The target is caffeine-induced death protein 2, a fungal protein (Fungi incertae sedis), and the sequence used here may be a single domain of it. The binder is a nanobody of 114 residues.

Target sequence: MAEKKLNANTCYNLSFFKDIMKELRRVDDNIIPRLNTTDTHSEKACGEFFAQLADSYKKREEAVDYCLKVMDEQIAKKTKLLEEDPDDYDTQSSLFSDETKRRMIANELVVEDIVRARSLQVFKNKCKIFDTSSLELKS

Starting nanobody: QVQLVESGGGLVQVGGSLRLSCVVSGSTLGAHSIGWYRQAPGKRREMVADIYRSGDIYYAGSVKGRFTISRDNAKKTSYLQMNNVKPEDTGVYYCRLRSIDYYWGQGTQVTVSS

The two are predicted to dock like this:
């Protein structure tokens, strides 16, 4: 299988970005069957599983953060240009497009908040004595 | 929907301290960062401090070591502690949330007097 990688140009391809996020979310998507085959009475086994969640969360955060920074930089540049020339209609159209794409990428953080909260609740119910505070989402 | 309200602005003497607060109402799902910007008369709005959901914190060089940004997620509040204030710190201070959209507060005036 071809490996999918992000760069500044691919941040504008929402379908590609969403496929990367879907791949990285497999640990959350499969959390119940994977925990069912885990010795959840073992603190070591729970810790190893929790480490896999943490690693996946870090990679997903980095992917979204990267593309949001790419989009924010472009939006800031075009906003400044429009302050200097408000009638630059090409820049207005380009800015609107960038803002729309940024909003769609940022929506992946809404999905992250929901998915992570659900997964951590499932993990806590199975690995009851394990401290999950390091990955709990702040509301 | 999402609203930001700044408070804590006012008159402060050179070398003094002031603490600004920004309360977010509405959903914070998907929030990426919350930060503080300021605008002095006749100048462009500039970044002062920003705190990311990862915990990373960034400061403008002109305030580093004097200002501290923090947040209390349970209260949906960001704080800007301004210490050892200078006349160039005078301006309107705005809170900004980067989430699905960018959200700005109305601003709170800070005036540093000698």
């Amino acid at each position: 299988m071809a490996e999918k990688k992000l760069n500044a140009n691919t941040c504008y391809n929402l379908s590609f970005f969403k496929d990367i996020m879907k791949e990285l979310r497999r640990v959350d998507d499969n959390i119940i069957p994977r925990l069912n085959t885990t010795d959840t009475h073992s603190e070591k086994a729970c810790g190893e599983f929790f480490a896999q969640l943490a690693d996946s969360y870090k990679k997903r955060e980095e992917a979204v953060d990267y593309c949001l920074k790419v989009m924010d930089e472009q939006i800031a540049k075009k906003t400044k240009l429009l302050e200097e020339d408000p009638d630059d209609y090409d820049t207005q159209s380009s800015l609107f497009s960038d803002e729309t794409k940024r909003r769609m990428i940022a929506n992946e953080l809404v999905v992250e908040d929901i998915v992570r909260a659900r997964s951590l609740q499932v993990f806590k119910n199975k690995c009851k004595i394990f401290d999950t505070s390091s990955l709990e989402l702040k509301s | 929907q999402v609203q930001l309200v700044e408070s804590g602005g006012g008159l402060v003497q050179v070398g003094g301290s002031l603490r600004l607060s920004c309360v977010v109402s509405g959903s914070t799902l998907g929030a990426h960062s919350i930060g503080w910007y300021r605008q002095a008369p006749g100048k462009r709005r500039e970044m002062v401090a920003d705190i990311y959901r990862s915990g990373d914190i960034y400061y403008a060089g002109s305030v580093k070591g004097r200002f501290t940004i923090s947040r209390d997620n349970a209260k949906k509040t960001s704080y800007l502690q301004m210490n050892n204030v200078k006349p160039e710190d005078t301006g309107v201070y705005y809170c900004r949330l980067r989430s699905i959209d960018y959200y700005w507060g109305q601003g709170t005036q800070v005036t540093v007097s000698s």

The site is helical. It combines the target's acidic Glu61, Asp65, Asp72 and Asp113, its basic Lys69, Arg102 and Arg103, and its nonpolar Leu68, Ala106, Leu109 and Val110. Residues are numbered sequentially along each chain, not by an antibody scheme.

Every structure and binding outcome here comes from computation rather than experiment. Each step makes substitutions in the baseline, the best nanobody so far, and is compared with it.

## Step 1: CDR2 and CDR3 together

What happens when the starting nanobody takes R53F, R98S and I100V?

Prediction: Binding is computed to be much weaker, and no reliable pose emerges. In the baseline, binder Arg53 forms salt bridges with target Glu61 and Asp113, and binder Arg98 with target Asp72. Removing both positive charges from an acidic site is a plausible cause, though the substitutions are not separated.

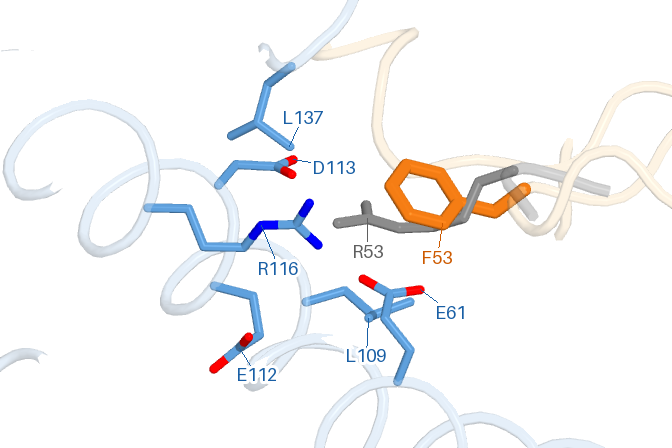
R53F is overlaid on the baseline pose near target Glu61 and Asp113, with the old side chain gray, the new one orange and target residues blue. Dashes in these pictures mark polar contacts in a single prediction; the text follows the consensus of the predictions, so the two can differ.

## Step 2: Position 99

How does CDR3 respond to the bulkier side chain of S99Y?

Prediction: The predicted effect is negative. Binder Tyr99 keeps the backbone hydrogen bond to target Arg102, but binder Ile100 loses its own, and binder Tyr102 loses its bond to target Asp72. The ring may disturb the loop, at a cost that new CDR2 hydrogen bonds to target Asp65 and Asp72 do not repay.

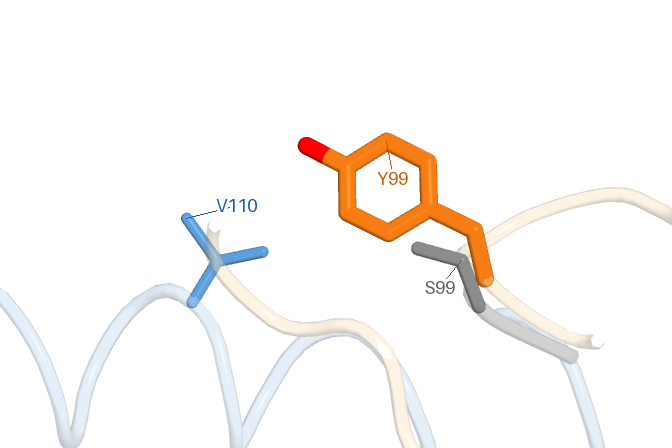
S99Y is shown with target Val110.

## Step 3: CDR1 and CDR3 together

What do G30S, D101E and Y102W do in combination?

Prediction: They are computed to be highly unfavorable, leaving the nanobody's placement uncertain. All three alter contact residues: binder Gly30 bonds through its backbone to target Asp113, binder Asp101 pairs with target Arg103, and binder Tyr102 hydrogen-bonds to target Asp72. Any of them could be responsible.

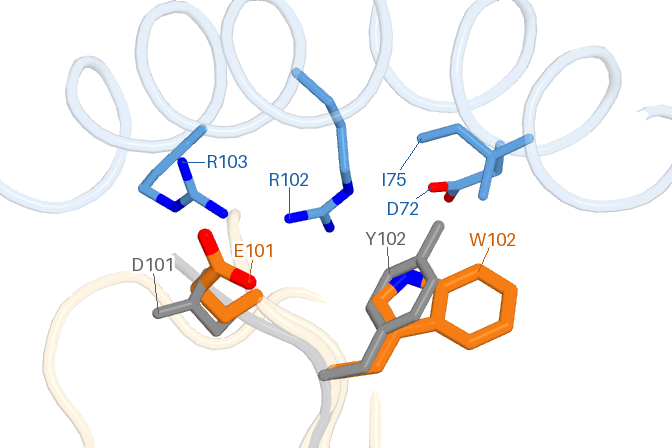
Y102W and D101E are overlaid on the baseline pose beside target Asp72, Arg102 and Arg103.

## Step 4: Position 100

Does trimming one carbon from CDR3 with I100V matter?

Prediction: Predicted binding is about the same, so the baseline stays. Binder Val100 retains the backbone bond to target Arg102 and the packing against Arg103, while giving up contact with Ala106, Asn107 and Val110. That extra reach appears to contribute little here.

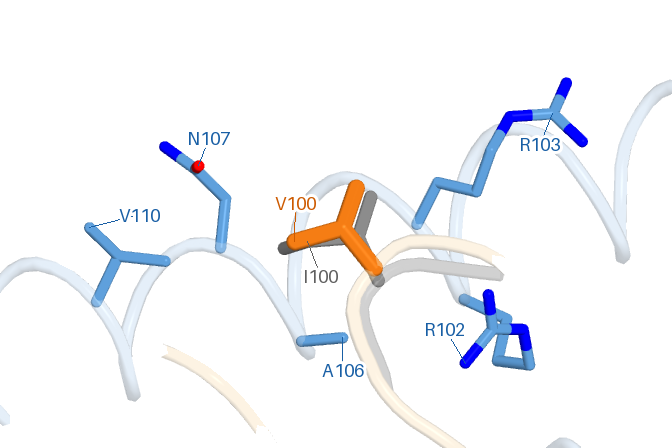
I100V is shown among target Arg102, Arg103, Ala106, Asn107 and Val110.

## Step 5: Position 102

What follows when Y102F removes a hydroxyl from CDR3?

Prediction: Predicted binding is much weaker, with no dependable model of the complex. Binder Tyr102 rests against target Asp72 and Arg102 and hydrogen-bonds to the former. Phenylalanine keeps the ring but has no side-chain donor, which suggests that the hydroxyl matters.

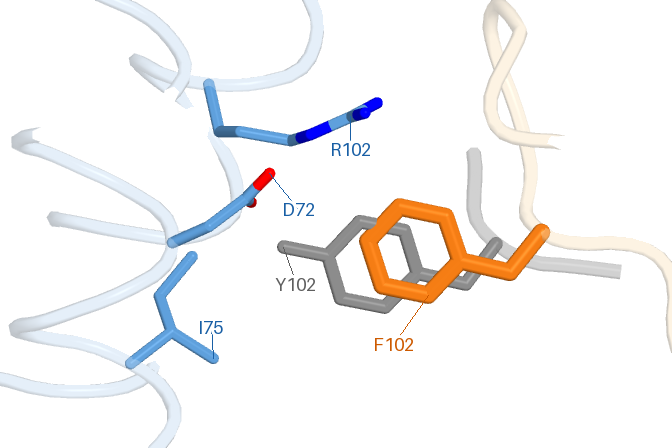
Y102F is shown with target Asp72, Ile75 and Arg102.

## Step 6: Positions 29, 99 and 101

How does the nanobody fare with L29K, S99T and D101G?

Prediction: The predicted effect is strongly negative, and the new contacts cannot be trusted. In the baseline, binder Leu29 lies against target Asp113, and binder Ser99 bonds through its backbone to target Arg102. Glycine removes the charge with which binder Asp101 pairs with target Arg103 and may loosen CDR3, but its share of the loss is unknown.

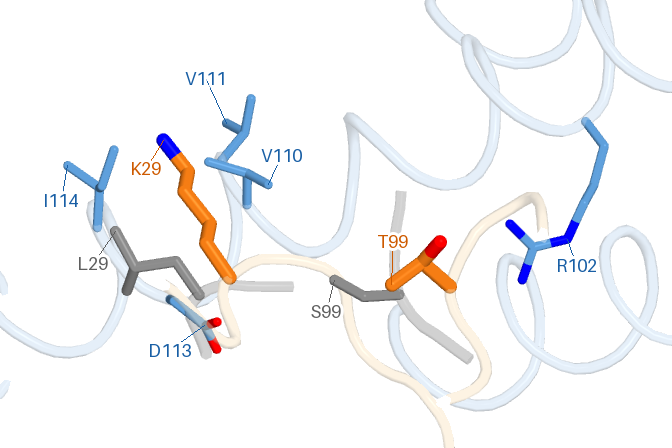
L29K and S99T are overlaid on the baseline pose near target Arg102, Val110 and Asp113.

## Step 7: Position 98

What does R98L, a nonpolar substitution in CDR3, do?

Prediction: It is computed to be very unfavorable, and the nanobody finds no convincing pose. Leucine cannot reproduce the salt bridge from binder Arg98 to target Asp72, so that charge pair probably helps anchor the loop.

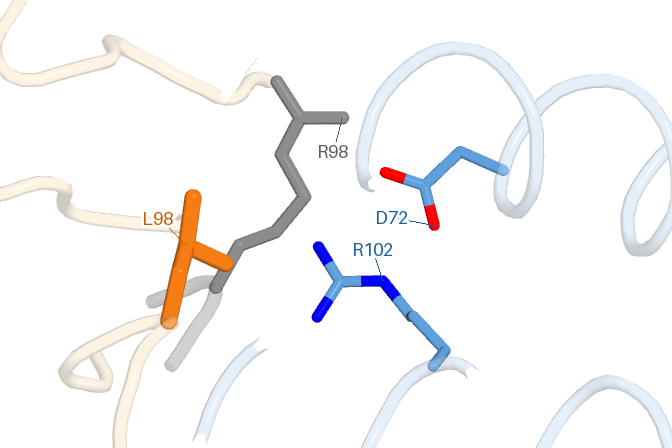
R98L is shown with target Asp72 and Arg102.

## Step 8: Positions 53, 99 and 100

R53K, S99T and I100V each stay within a chemical family, so what is their joint effect?

Prediction: Modelled binding is far weaker, with no settled arrangement. Since I100V alone is neutral, suspicion falls on the other two or on the combination. Lysine keeps the charge of binder Arg53 but may be less able than its broad guanidinium group to span target Glu61 and Asp113.

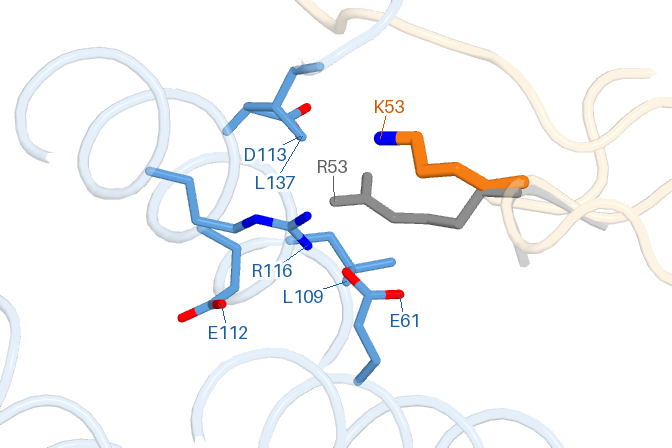
R53K is overlaid on the baseline pose near target Glu61, Leu109 and Asp113.

## Step 9: Positions 53, 98 and 102

What if R53K comes with R98S and Y102G instead?

Prediction: The predicted effect is large and negative, and the pose is again uncertain. Binder Arg98 and Tyr102 both lose the side chains that engage target Asp72. Steps 5 and 7 suggest that this could suffice, so little is learned about lysine.

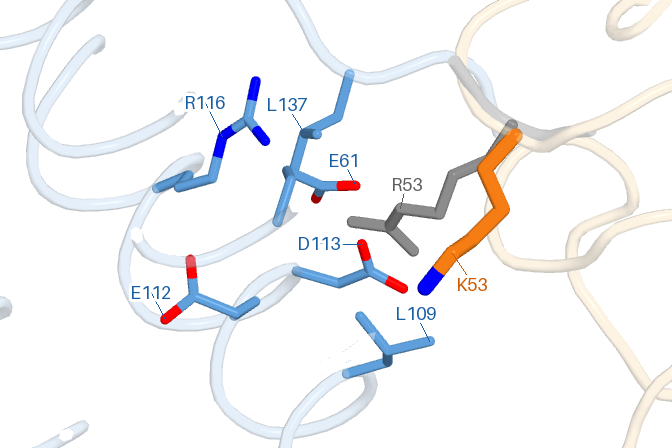
R53K is laid onto the baseline pose with target Glu61, Asp113 and Arg116.

## Step 10: Position 32

How does exchanging one CDR1 ring for another, H32Y, play out?

Prediction: Predicted binding is much stronger, and this variant becomes the baseline. Binder His32 hydrogen-bonds to target Asp65 and touches Leu68 and Leu109. Tyrosine gives up that bond but keeps both leucines, adds packing against target Asp72 and Ala106, and hydrogen-bonds to Asp72 and Arg102. The longer side chain seems to suit a nonpolar patch with polar partners at its far end.

Elsewhere, binder Tyr52 and Ser54 gain hydrogen bonds to target Asp72 and Asp65 respectively, while binder Gly30 loses its bond to target Asp113.

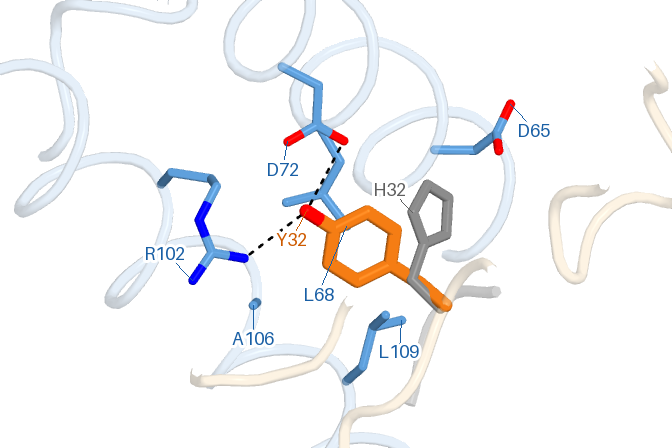
H32Y is shown among target Asp65, Leu68, Asp72, Arg102, Ala106 and Leu109.

## Step 11: Position 100 again

With binder Tyr32 in place, what does I100V do?

Prediction: The predicted effect is neutral, and valine is not adopted. The backbone bond to target Arg102 persists while packing shifts from target Val110 to Arg103. Binder Gly30 and Tyr102 gain hydrogen bonds and binder Tyr58 loses one, changes that may cancel out.

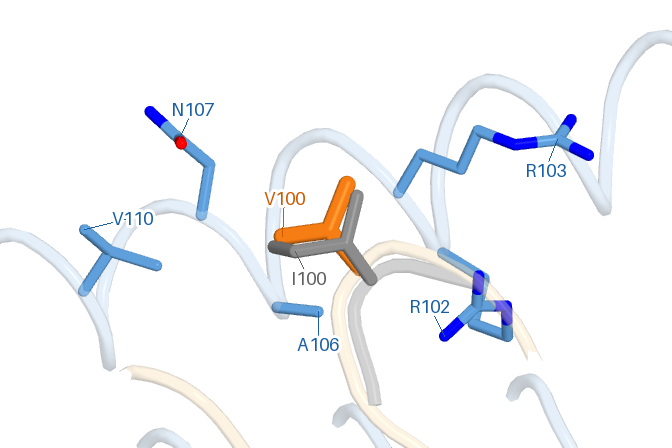
I100V is shown beside target Arg103, Ala106, Asn107 and Val110.

## Step 12: Position 32 again

What comes of putting a branched aliphatic side chain in CDR1 with Y32I?

Prediction: The substitution is computed to be highly unfavorable and yields no credible pose. Isoleucine is nonpolar, but it lacks the reach of binder Tyr32 and the hydroxyl for target Asp72 and Arg102. Hydrophobicity alone appears insufficient.

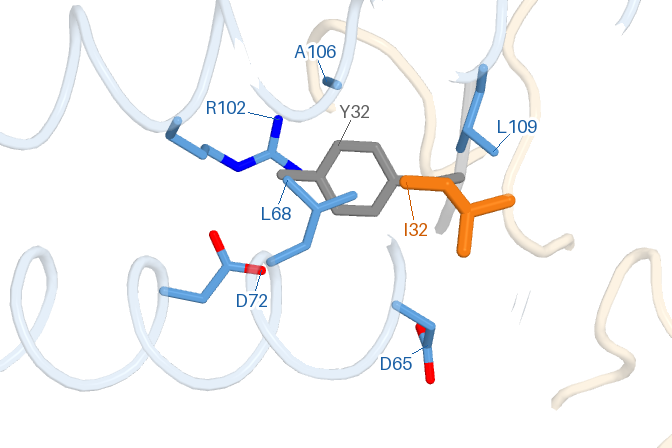
Y32I is shown with target Leu68, Asp72, Arg102 and Leu109.

## Step 13: Position 98 again

How does a tyrosine fare in CDR3 as R98Y?

Prediction: Expected binding is far weaker, and the complex is poorly defined. Binder Arg98 both lies against target Asp72 and pairs with its charge. Tyrosine could donate a hydrogen bond but, like leucine, is neutral, so both results point to a need for positive charge.

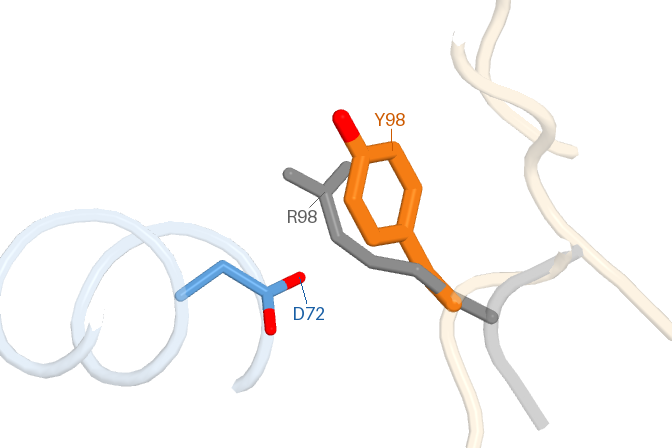
R98Y is overlaid on the baseline pose beside target Asp72.

## Step 14: Positions 54, 56 and 100

What results from S54T and D56T in CDR2, together with I100V?

Prediction: Computed binding is essentially unchanged, and the baseline stands. Binder Thr54 packs against target Asp65 in place of serine's hydrogen bond. Replacing binder Asp56 removes a salt bridge to target Lys69, which threonine only grazes, but also removes a like charge near target Asp65. These effects may balance. Binder Val100 again keeps its backbone bond.

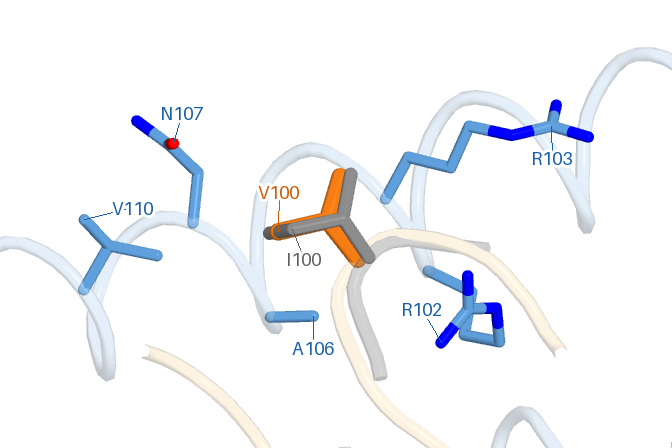
I100V is shown with target Arg102, Arg103 and Ala106.

## Step 15: Positions 54, 99 and 100

What if S54T is joined by S99A and I100M?

Prediction: The predicted effect is positive, and all three enter the baseline. Binder Thr54 again trades its hydrogen bond for packing against target Asp65, and binder Ala99 keeps the backbone bond to target Arg102. Binder Met100 bonds through its backbone to target Arg103 as well as Arg102, and packs against Arg103, Ala106 and Asn107, leaving Val110. The closer engagement of target Arg103 may explain the gain, but no variant isolates it.

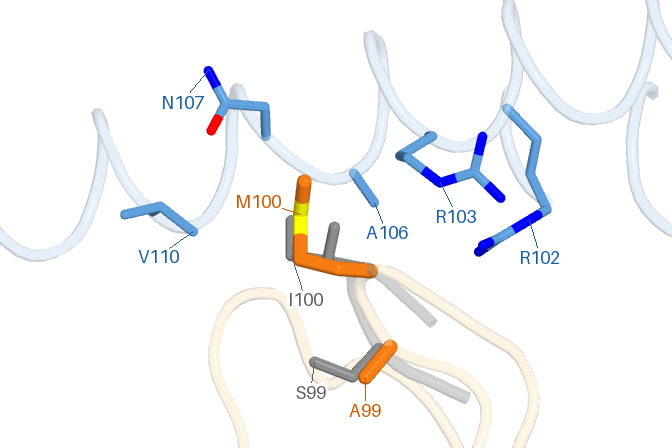
I100M and S99A are shown with target Arg102, Arg103, Ala106 and Asn107.

## Step 16: Position 102 again

What does Y102D do by placing an acid near target Arg102 and Asp72?

Prediction: Predicted binding is much weaker. Binder Asp102 makes no lasting contact, losing tyrosine's hydrogen bond to target Asp72 and its packing against target Arg102. Repulsion from that target aspartate may add to the loss, and new CDR1 contacts with target Asp113 do not compensate.

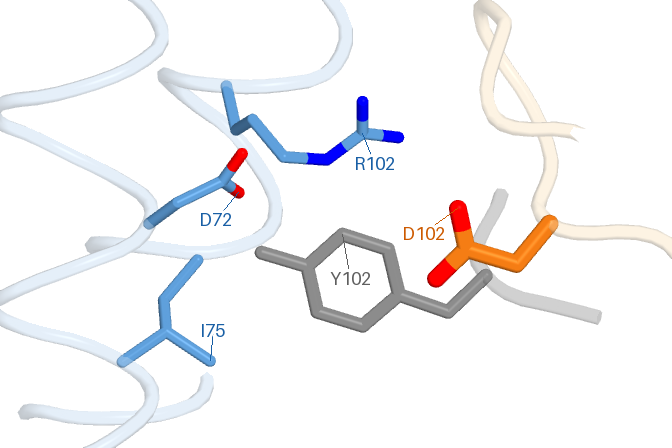
Y102D is shown with target Asp72, Ile75 and Arg102.

## Step 17: All three loops

How do Y32D, R53K and Y102N act together?

Prediction: The set is computed to be strongly unfavorable, with no trustworthy pose. Binder Tyr32 and Tyr102 each engage target Asp72 and Arg102, and short polar replacements probably cannot cover the same ground. The role of binder Lys53 remains unresolved.

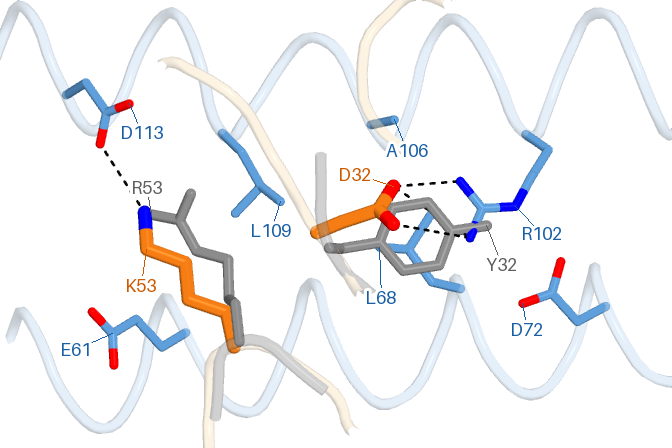
Y32D and R53K are shown with target Glu61, Asp72, Arg102 and Asp113.

## Step 18: Positions 30, 58 and 98

What is the effect of G30P, Y58F and R98Y?

Prediction: Modelled binding is far weaker, and the nanobody cannot be placed reliably. Proline constrains CDR1 where binder Gly30 only brushes the target, and phenylalanine removes the hydroxyl of binder Tyr58, which hydrogen-bonds to target Lys69. Neither can be judged, because R98Y alone causes a large predicted loss in step 13.

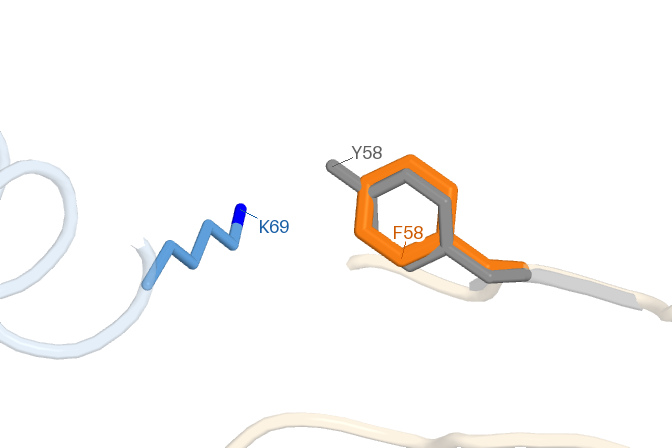
Y58F is overlaid on the baseline pose beside target Lys69.

## What the target wants

The best design is that of step 15, carrying H32Y, S54T, S99A and I100M. Its interface is confidently modelled, and its predicted binding is much stronger than that of the starting nanobody.

Final nanobody: QVQLVESGGGLVQVGGSLRLSCVVSGSTLGAYSIGWYRQAPGKRREMVADIYRTGDIYYAGSVKGRFTISRDNAKKTSYLQMNNVKPEDTGVYYCRLRAMDYYWGQGTQVTVSS

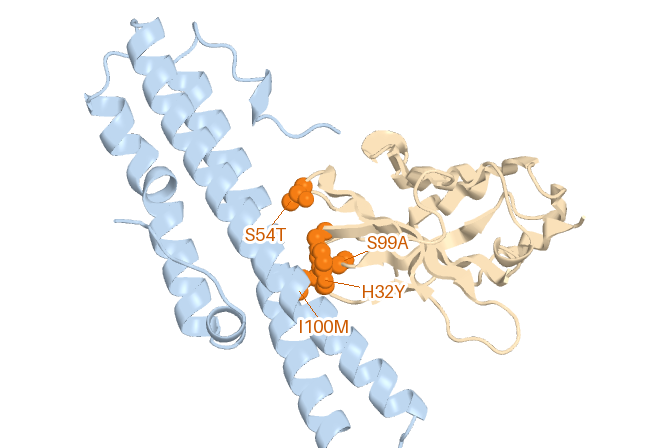
The final complex shows the target in pale blue and the binder in pale orange, with side chains that differ from the start as orange spheres.

The predictions favor a binder that surrounds target Asp72 with tyrosines at positions 32 and 102 and an arginine at 98. Both tyrosines also contact target Arg102, and binder Tyr32 covers target Leu68, Ala106 and Leu109. Binder Arg53, paired with target Glu61 and Asp113, and binder Asp101, paired with target Arg103, seem worth keeping, although neither is changed alone.

Binder positions 99 and 100 hydrogen-bond through the backbone and allow more freedom. The favored combination has a small residue at 99, methionine at 100 and threonine at 54. The predictions argue against tyrosine at 99, a neutral residue at 98, a shorter aliphatic side chain at 32, and losing the hydroxyl or adding an acid at 102.